Interviewer: The target is a DJ-1/PfpI family protein from a Clostridiaceae bacterium: MKKDNVLFLLADGFEEIEALATLDACRRAGLNCVTASIMPTNIVRGAHDIRVTSDANLADEQVAATDWALIVLPGGMPGSTNLRDDERVIKLLQKTAAAGKYIAAICAAPIVLARAGLIEGKRLTSYPGFAEQLPGAIYVEDAVCQDDRLITARGPALALPFAFKIIEVLCGKNVADEVAAGMLWPMLGKA

The starting design is a 63-residue minibinder: MSRRERKRERAIRDAALLMRSSYPFYANEPGGRERYERAARDFFRANFGGDEAAYRRFLAYMR

Backbone model:
Amino acid sequence: MKKDNVLFLLADGFEEIEALATLDACRRAGLNCVTASIMPTNIVRGAHDIRVTSDANLADEQVAATDWALIVLPGGMPGSTNLRDDERVIKLLQKTAAAGKYIAAICAAPIVLARAGLIEGKRLTSYPGFAEQLPGAIYVEDAVCQDDRLITARGPALALPFAFKIIEVLCGKNVADEVAAGMLWPMLGKA
Amino acid sequence: MSRRERKRERAIRDAALLMRSSYPFYANEPGGRERYERAARDFFRANFGGDEAAYRRFLAYMR
């Protein structure tokens, strides 16, 4: 059975919950997830000063050459602006979209999609307050939004529903439900 | 306040809370306070424009 390749792009200032919760859930689903630093080293410092070591670095040409089924853009500030301002990120997103593959962005990260020219006429969401940085999009306030190959979500508390949507589009609803059950997601409404 | 005004004010408050949450990123850097303050101003301008009264409310929400 072929495993889909999923790329997580990590910049200094990334939102730790959004990146790591999504990564954890996607790996539970059996996806081949690679974290790639856009920084000079593989040590990436999150927005709340939690350091992680990425699997790879965007400077490695093999990262851009891999056929990614989906690219995940975690939010966070300044993580989202650091991703937006990296031309390698922008070119990789444009290549991925042109190949008909998925892109998922959460919290502030949809501003990266705007810079890449991927939002015109698309329904999407973001962390509240970013609509003026997303001109041309049909802005919605759904917790998670999918428009074709574009998946967006509002913020860190929604990282798991965001991940379950990613798993659903790549692996099917039954796999997403099994992962959610194993993470005790259905118990959340009983708190 | 109109519905539109209340929605904008909520967005300003939510954005301020997001920016406040990122302070730990800046706290351990030389000049981090100044960089944080510049980032907050740039962030507000990008999201809400140049409304100075609203910026003052944004800063108040960050406290």

How does it sit?

Designer: Every structure and outcome here is predicted, not measured. On the binder's first helix, Lys7 forms a salt bridge with target Glu141, Leu18 rests against Tyr127 and Phe130, and Phe25 nestles among Asp12, Gly13, Arg45, Ala47 and Pro78. The second helix meets target Met77, Gly129, Phe130 and Gln133.

Interviewer: The first round combines K7H, E29R, F43K and F48Y. Is that a better binder?

Designer: No, it's predicted to be far poorer, with no reliable placement. Binder Lys7 and loop residue Glu29 had salt bridges to target Glu141 and Arg45, while Phe43 lay against Met77 and Phe130, and Phe48 against Gly129. Facing arginine with arginine and putting charge on a greasy patch could both hurt, but the edits can't be separated.

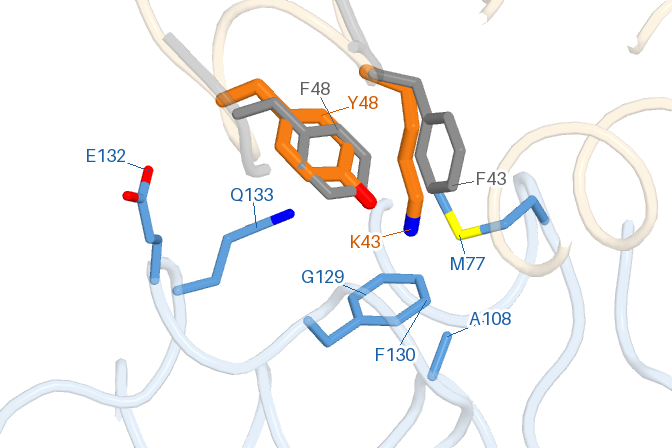
F43K and F48Y overlaid on the starting pose near target Met77, Gly129 and Phe130, with old side chains gray, new ones orange and target residues blue. Here and below, any dashes link polar atoms that lie close in one sampled model; only those that persist from model to model count as bonds in the text.

Interviewer: What's the effect of S21T on binding?

Designer: Strongly negative, as modelled. Ser21, on the binder's first helix, has a backbone hydrogen bond with target His48; with threonine, no dependable pose emerges. The extra methyl may crowd this spot or strain the helix.

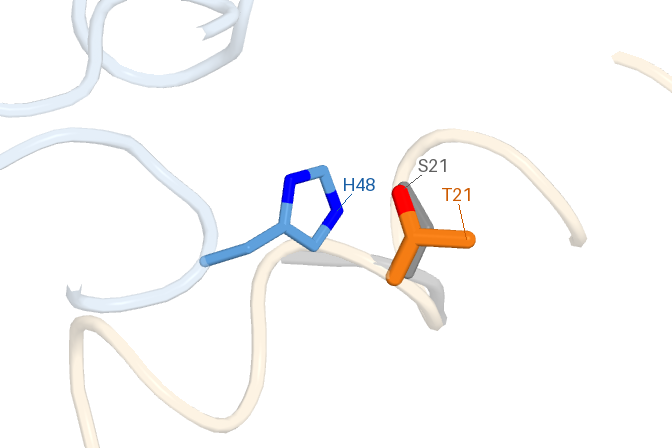
S21T beside target His48.

Interviewer: What affinity change is expected for F43L?

Designer: An increase, so it becomes the incumbent. On the binder's second helix, phenylalanine touched target Met77 and Phe130, whereas leucine touches only Phe130. Losing a contact doesn't explain a gain, though a smaller hydrophobic group may settle more comfortably.

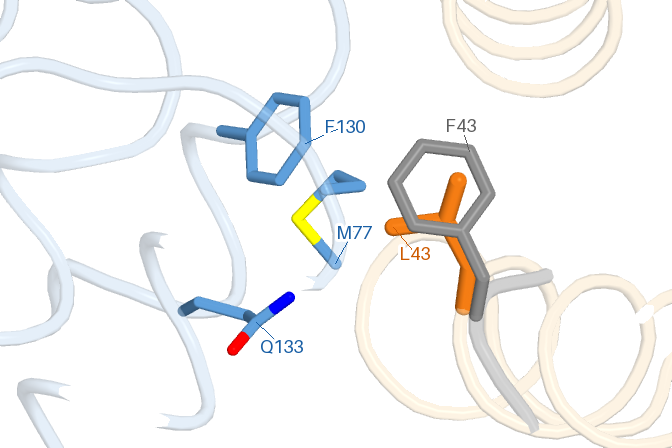
F43L with target Met77, Phe130 and Gln133.

Interviewer: After L18F, S21H, F25I and N47F, does binding go down?

Designer: Yes, sharply in the prediction, and the pose becomes uncertain. Besides altering binder Leu18 and Ser21, this removes Phe25's well-surrounded ring and the second helix's Asn47, which hydrogen-bonds to target Gln133 and the Gly129 backbone. Phenylalanine's side chain can't replace those bonds, but no single edit can be blamed.

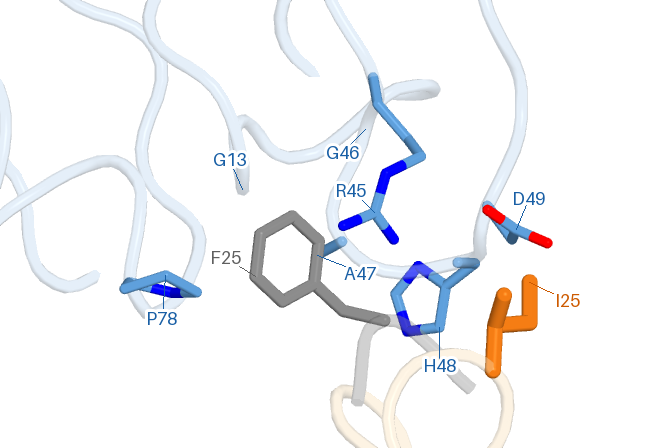
F25I overlaid on the incumbent's pose near target Gly13, Arg45, Ala47 and Pro78.

Interviewer: Does L18F alone make a better binder than the incumbent?

Designer: No, they're predicted to be on par, so leucine stays. In this model Leu18 touches target Met77, Cys107, Tyr127 and Phe130, and the ring keeps these and adds Gly76. The patch seems to accept either hydrophobic residue.

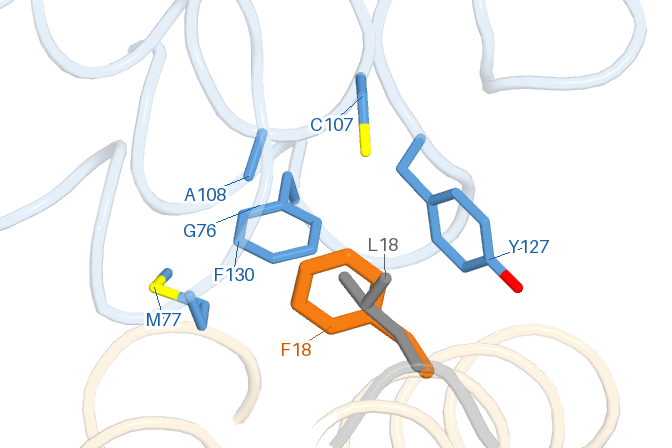
L18F among target Gly76, Met77, Cys107, Tyr127 and Phe130.

Interviewer: What's the effect of A11E, S22Y, P24N and E29V together?

Designer: Positive, by the prediction, and all four enter the incumbent. On the binder's first helix, Ser22 only grazed target Ala47 and Met77, whereas tyrosine lies against both, plus His48 and Gly76. Glu11 presses on target Pro128 and Gly129, which alanine hardly reached, though it nears the like-charged Glu141. Asn24 only brushes target Arg45, and Val29 gives up the salt bridge to it.

Elsewhere, binder Ser21 trades its backbone bond with His48 for another hydrogen bond to it, Phe25 gains target Gly46, and Asp14 leaves target Pro128. The new packing may outweigh the losses, but the credit belongs to the set.

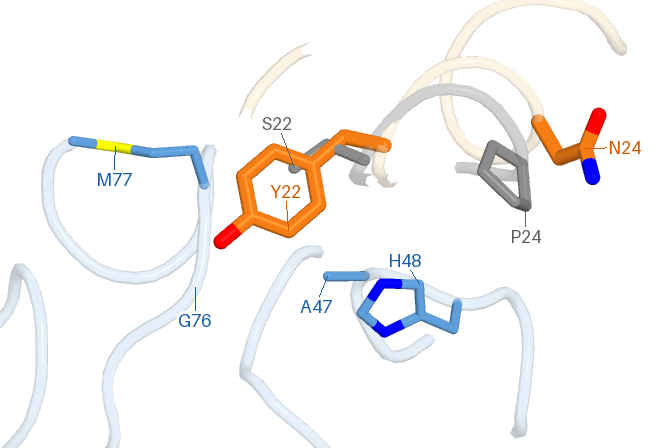
S22Y and P24N with target Ala47, His48, Gly76 and Met77.

Interviewer: What affinity change is expected from A15S, Y22S, Y26F and N47Q?

Designer: A large decrease, without a trustworthy pose. Binder Ala15 hardly reached target Tyr127, and Tyr26, which leaned on Pro78, loses only a hydroxyl. Removing Tyr22's ring and lengthening Asn47's hydrogen-bonding side chain look costlier, though that is inference.

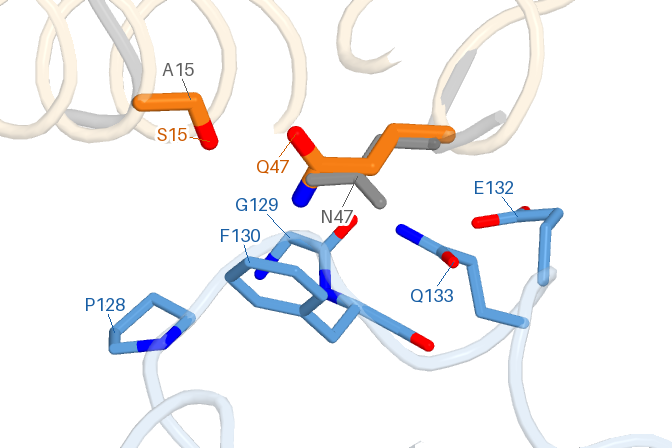
N47Q and A15S near target Gly129, Phe130 and Gln133.

Interviewer: With K7R, E11K, Y22W and F25V, does binding drop?

Designer: Yes, predicted binding falls steeply, and no convincing placement remains. Binder Arg7 and Lys11 might suit the target's acidic Glu141. However, tryptophan needs more room than Tyr22 occupied beside target His48 and Met77, and valine probably can't fill Phe25's space.

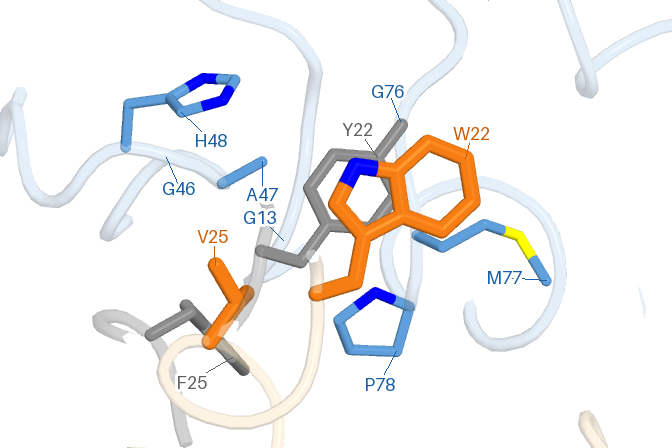
F25V and Y22W near target Gly13, Ala47, His48, Met77 and Pro78.

Interviewer: Is the A15L version a better binder?

Designer: No, it's modelled as about equal and isn't kept. On the binder's first helix, alanine skimmed target Tyr127, while leucine reaches Phe130, and Ser21 regains its backbone bond to His48. But binder Leu18 loses Phe130 and Phe48 loses Gly129, so the changes seem to cancel.

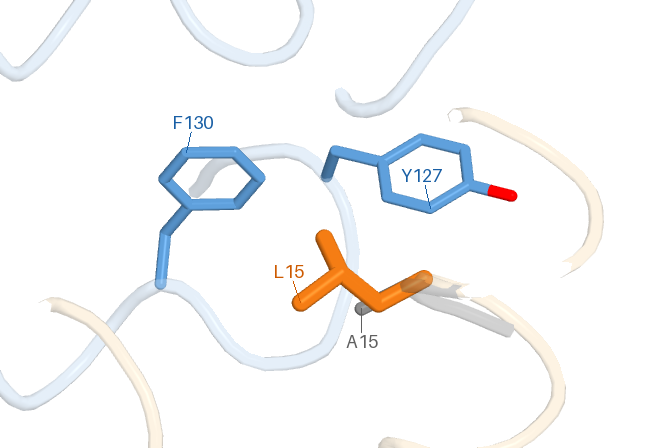
A15L beside target Tyr127 and Phe130.

Interviewer: What do E11A, L18Q, F25G and N47S do to binding?

Designer: The predicted effect is heavily negative, with the pose unresolved. Three binder side chains shrink, at 11, 25 and 47, and polar glutamine replaces the leucine against target Tyr127 and Phe130. Glycine also leaves nothing to fill Phe25's site and tends to loosen helices. Any of these could contribute.

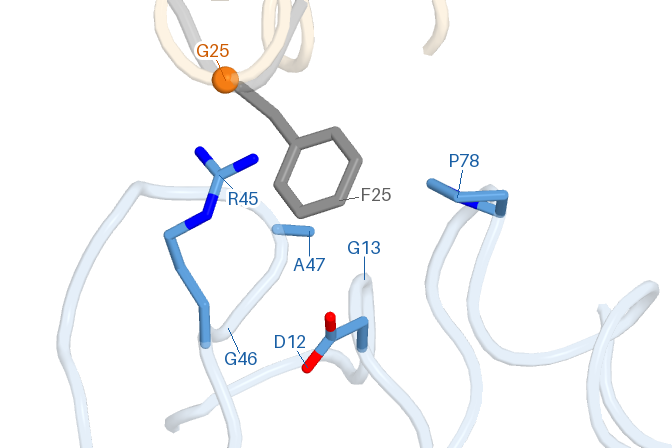
F25G overlaid on the incumbent's pose near target Asp12, Gly13, Arg45, Ala47 and Pro78.

Interviewer: What's the expected affinity change for L43F?

Designer: A decrease, so the binder keeps Leu43. Both residues touch target Phe130, so the contacts don't explain the difference. Still, this agrees with the earlier round: leucine is preferred in both backgrounds.

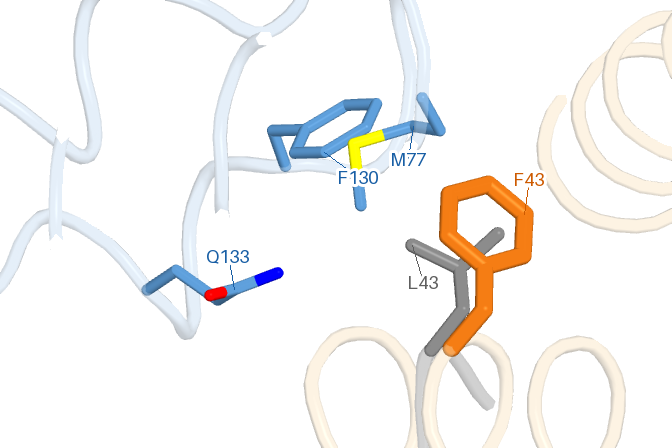
L43F with target Met77, Phe130 and Gln133.

Interviewer: Does binding fall after K7R, Y22K, F25Y and F48L?

Designer: Yes, it's predicted to fall a long way, and the placement is unreliable. Arginine keeps the charge that paired with target Glu141, but the binder loses Tyr22's flat face against Gly76 and Met77 and Phe48's against Gly129. Rings often lie well over glycine's exposed backbone, so these losses may matter, as may the hydroxyl added at 25.

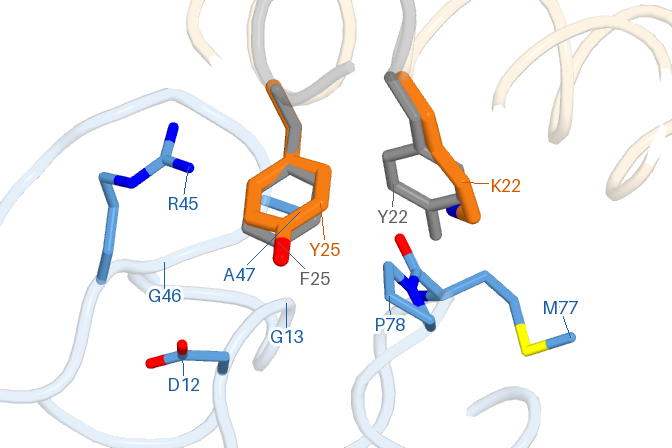
F25Y and Y22K near target Asp12, Arg45, Ala47, Met77 and Pro78.

Interviewer: Do L18N, F25Y, E37M and N47S give a better binder?

Designer: No, a much poorer one in the model. Binder Asn18 keeps target Tyr127 but loses Phe130. Ser47 retains hydrogen bonds to target Gly129 and Gln133 but no longer packs against Gly129 or Phe130. Tyr25 keeps most of the ring's contacts, losing Gly46, and position 37 on the second helix stays clear of the target. Uncovering Phe130 is a plausible cause, suggesting that hydrogen bonds alone aren't enough.

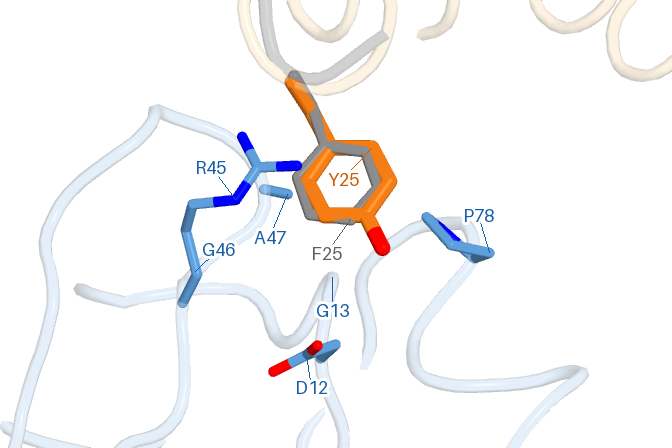
F25Y among target Asp12, Gly13, Arg45, Gly46, Ala47 and Pro78.

Interviewer: What's the effect of E11K, N24D, Y26H and N47D?

Designer: Markedly negative in the prediction, with no credible pose. Binder Lys11 and Asp24 might complement target Glu141 and Arg45. Yet His26 offers Pro78 a smaller, more polar ring, and Asp47 lacks the side-chain donor that probably bonded to the Gly129 backbone. Their individual costs are unknown.

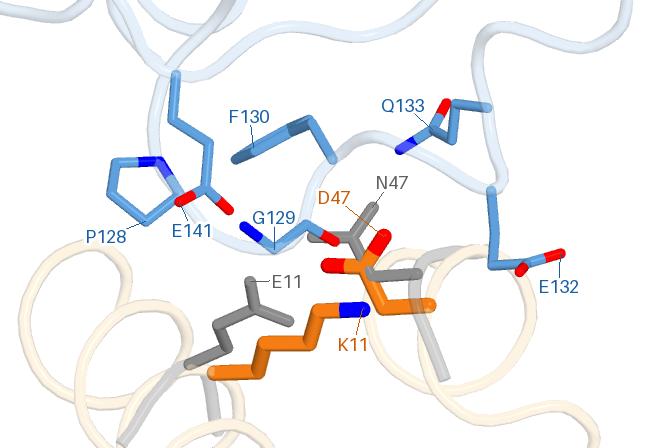
N47D and E11K overlaid on the incumbent's pose near target Gly129, Gln133 and Glu141.

Interviewer: What affinity change is expected for L18Q, Y22F, Y26F and N47G?

Designer: A large decrease, and the pose is again in doubt. Binder positions 22 and 26 keep their rings but lose hydroxyls. Gln18 brings polarity to target Tyr127 and Phe130, and Gly47 has no side chain for Gly129 or Gln133. I suspect those two, though neither is isolated.

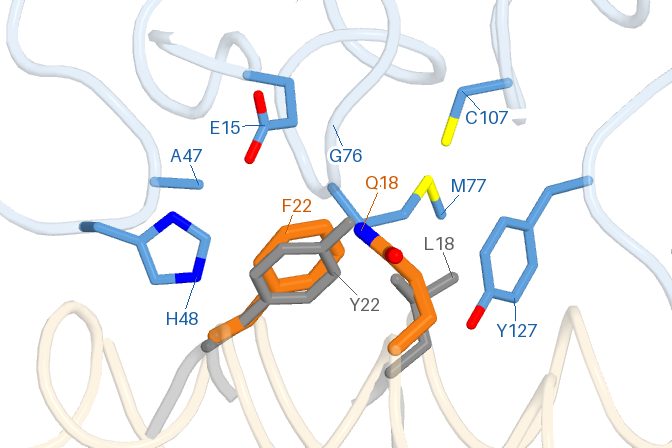
Y22F and L18Q near target His48, Gly76, Met77, Cys107 and Tyr127.

Interviewer: Which design comes out best overall?

Designer: The one carrying A11E, S22Y, P24N, E29V and F43L. It is predicted to bind far better than the start, with a confidently modelled interface.

Its sequence is: MSRRERKREREIRDAALLMRSYYNFYANVPGGRERYERAARDLFRANFGGDEAAYRRFLAYMR

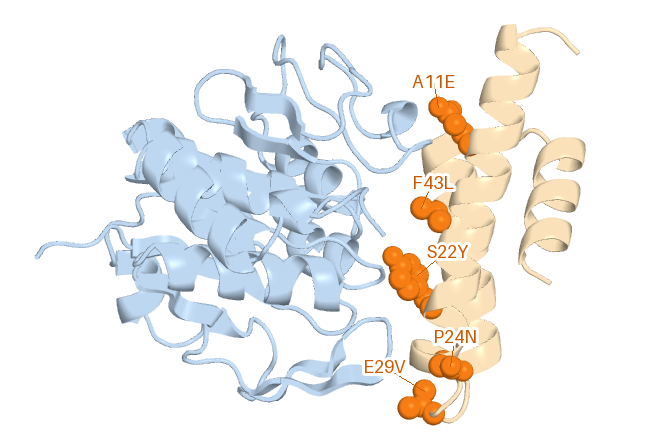
The final complex, with the target pale blue, the binder pale orange and side chains that differ from the start as orange spheres.

Interviewer: So what does this target want from a binder?

Designer: The predictions favor hydrophobic cover for target Tyr127 and Phe130, with leucine or phenylalanine at binder position 18 and leucine at 43. They favor rings along the first helix: Tyr22 against the target's His48 and Met77, Phe25 between Gly13, Arg45 and Pro78, and Tyr26 on Pro78. Small Ser21 bonds to target His48, and Asn47 both packs and hydrogen-bonds around Gly129 and Gln133. At the edges, binder Lys7 pairs with Glu141 and Phe48 covers Gly129.

They argue against threonine at 21 and phenylalanine at 43, and show no gain from extra bulk at 15 or 18. Polar residues at 18 and replacements for Tyr22, Phe25 or Asn47 also look best avoided, although that evidence comes only from combined edits.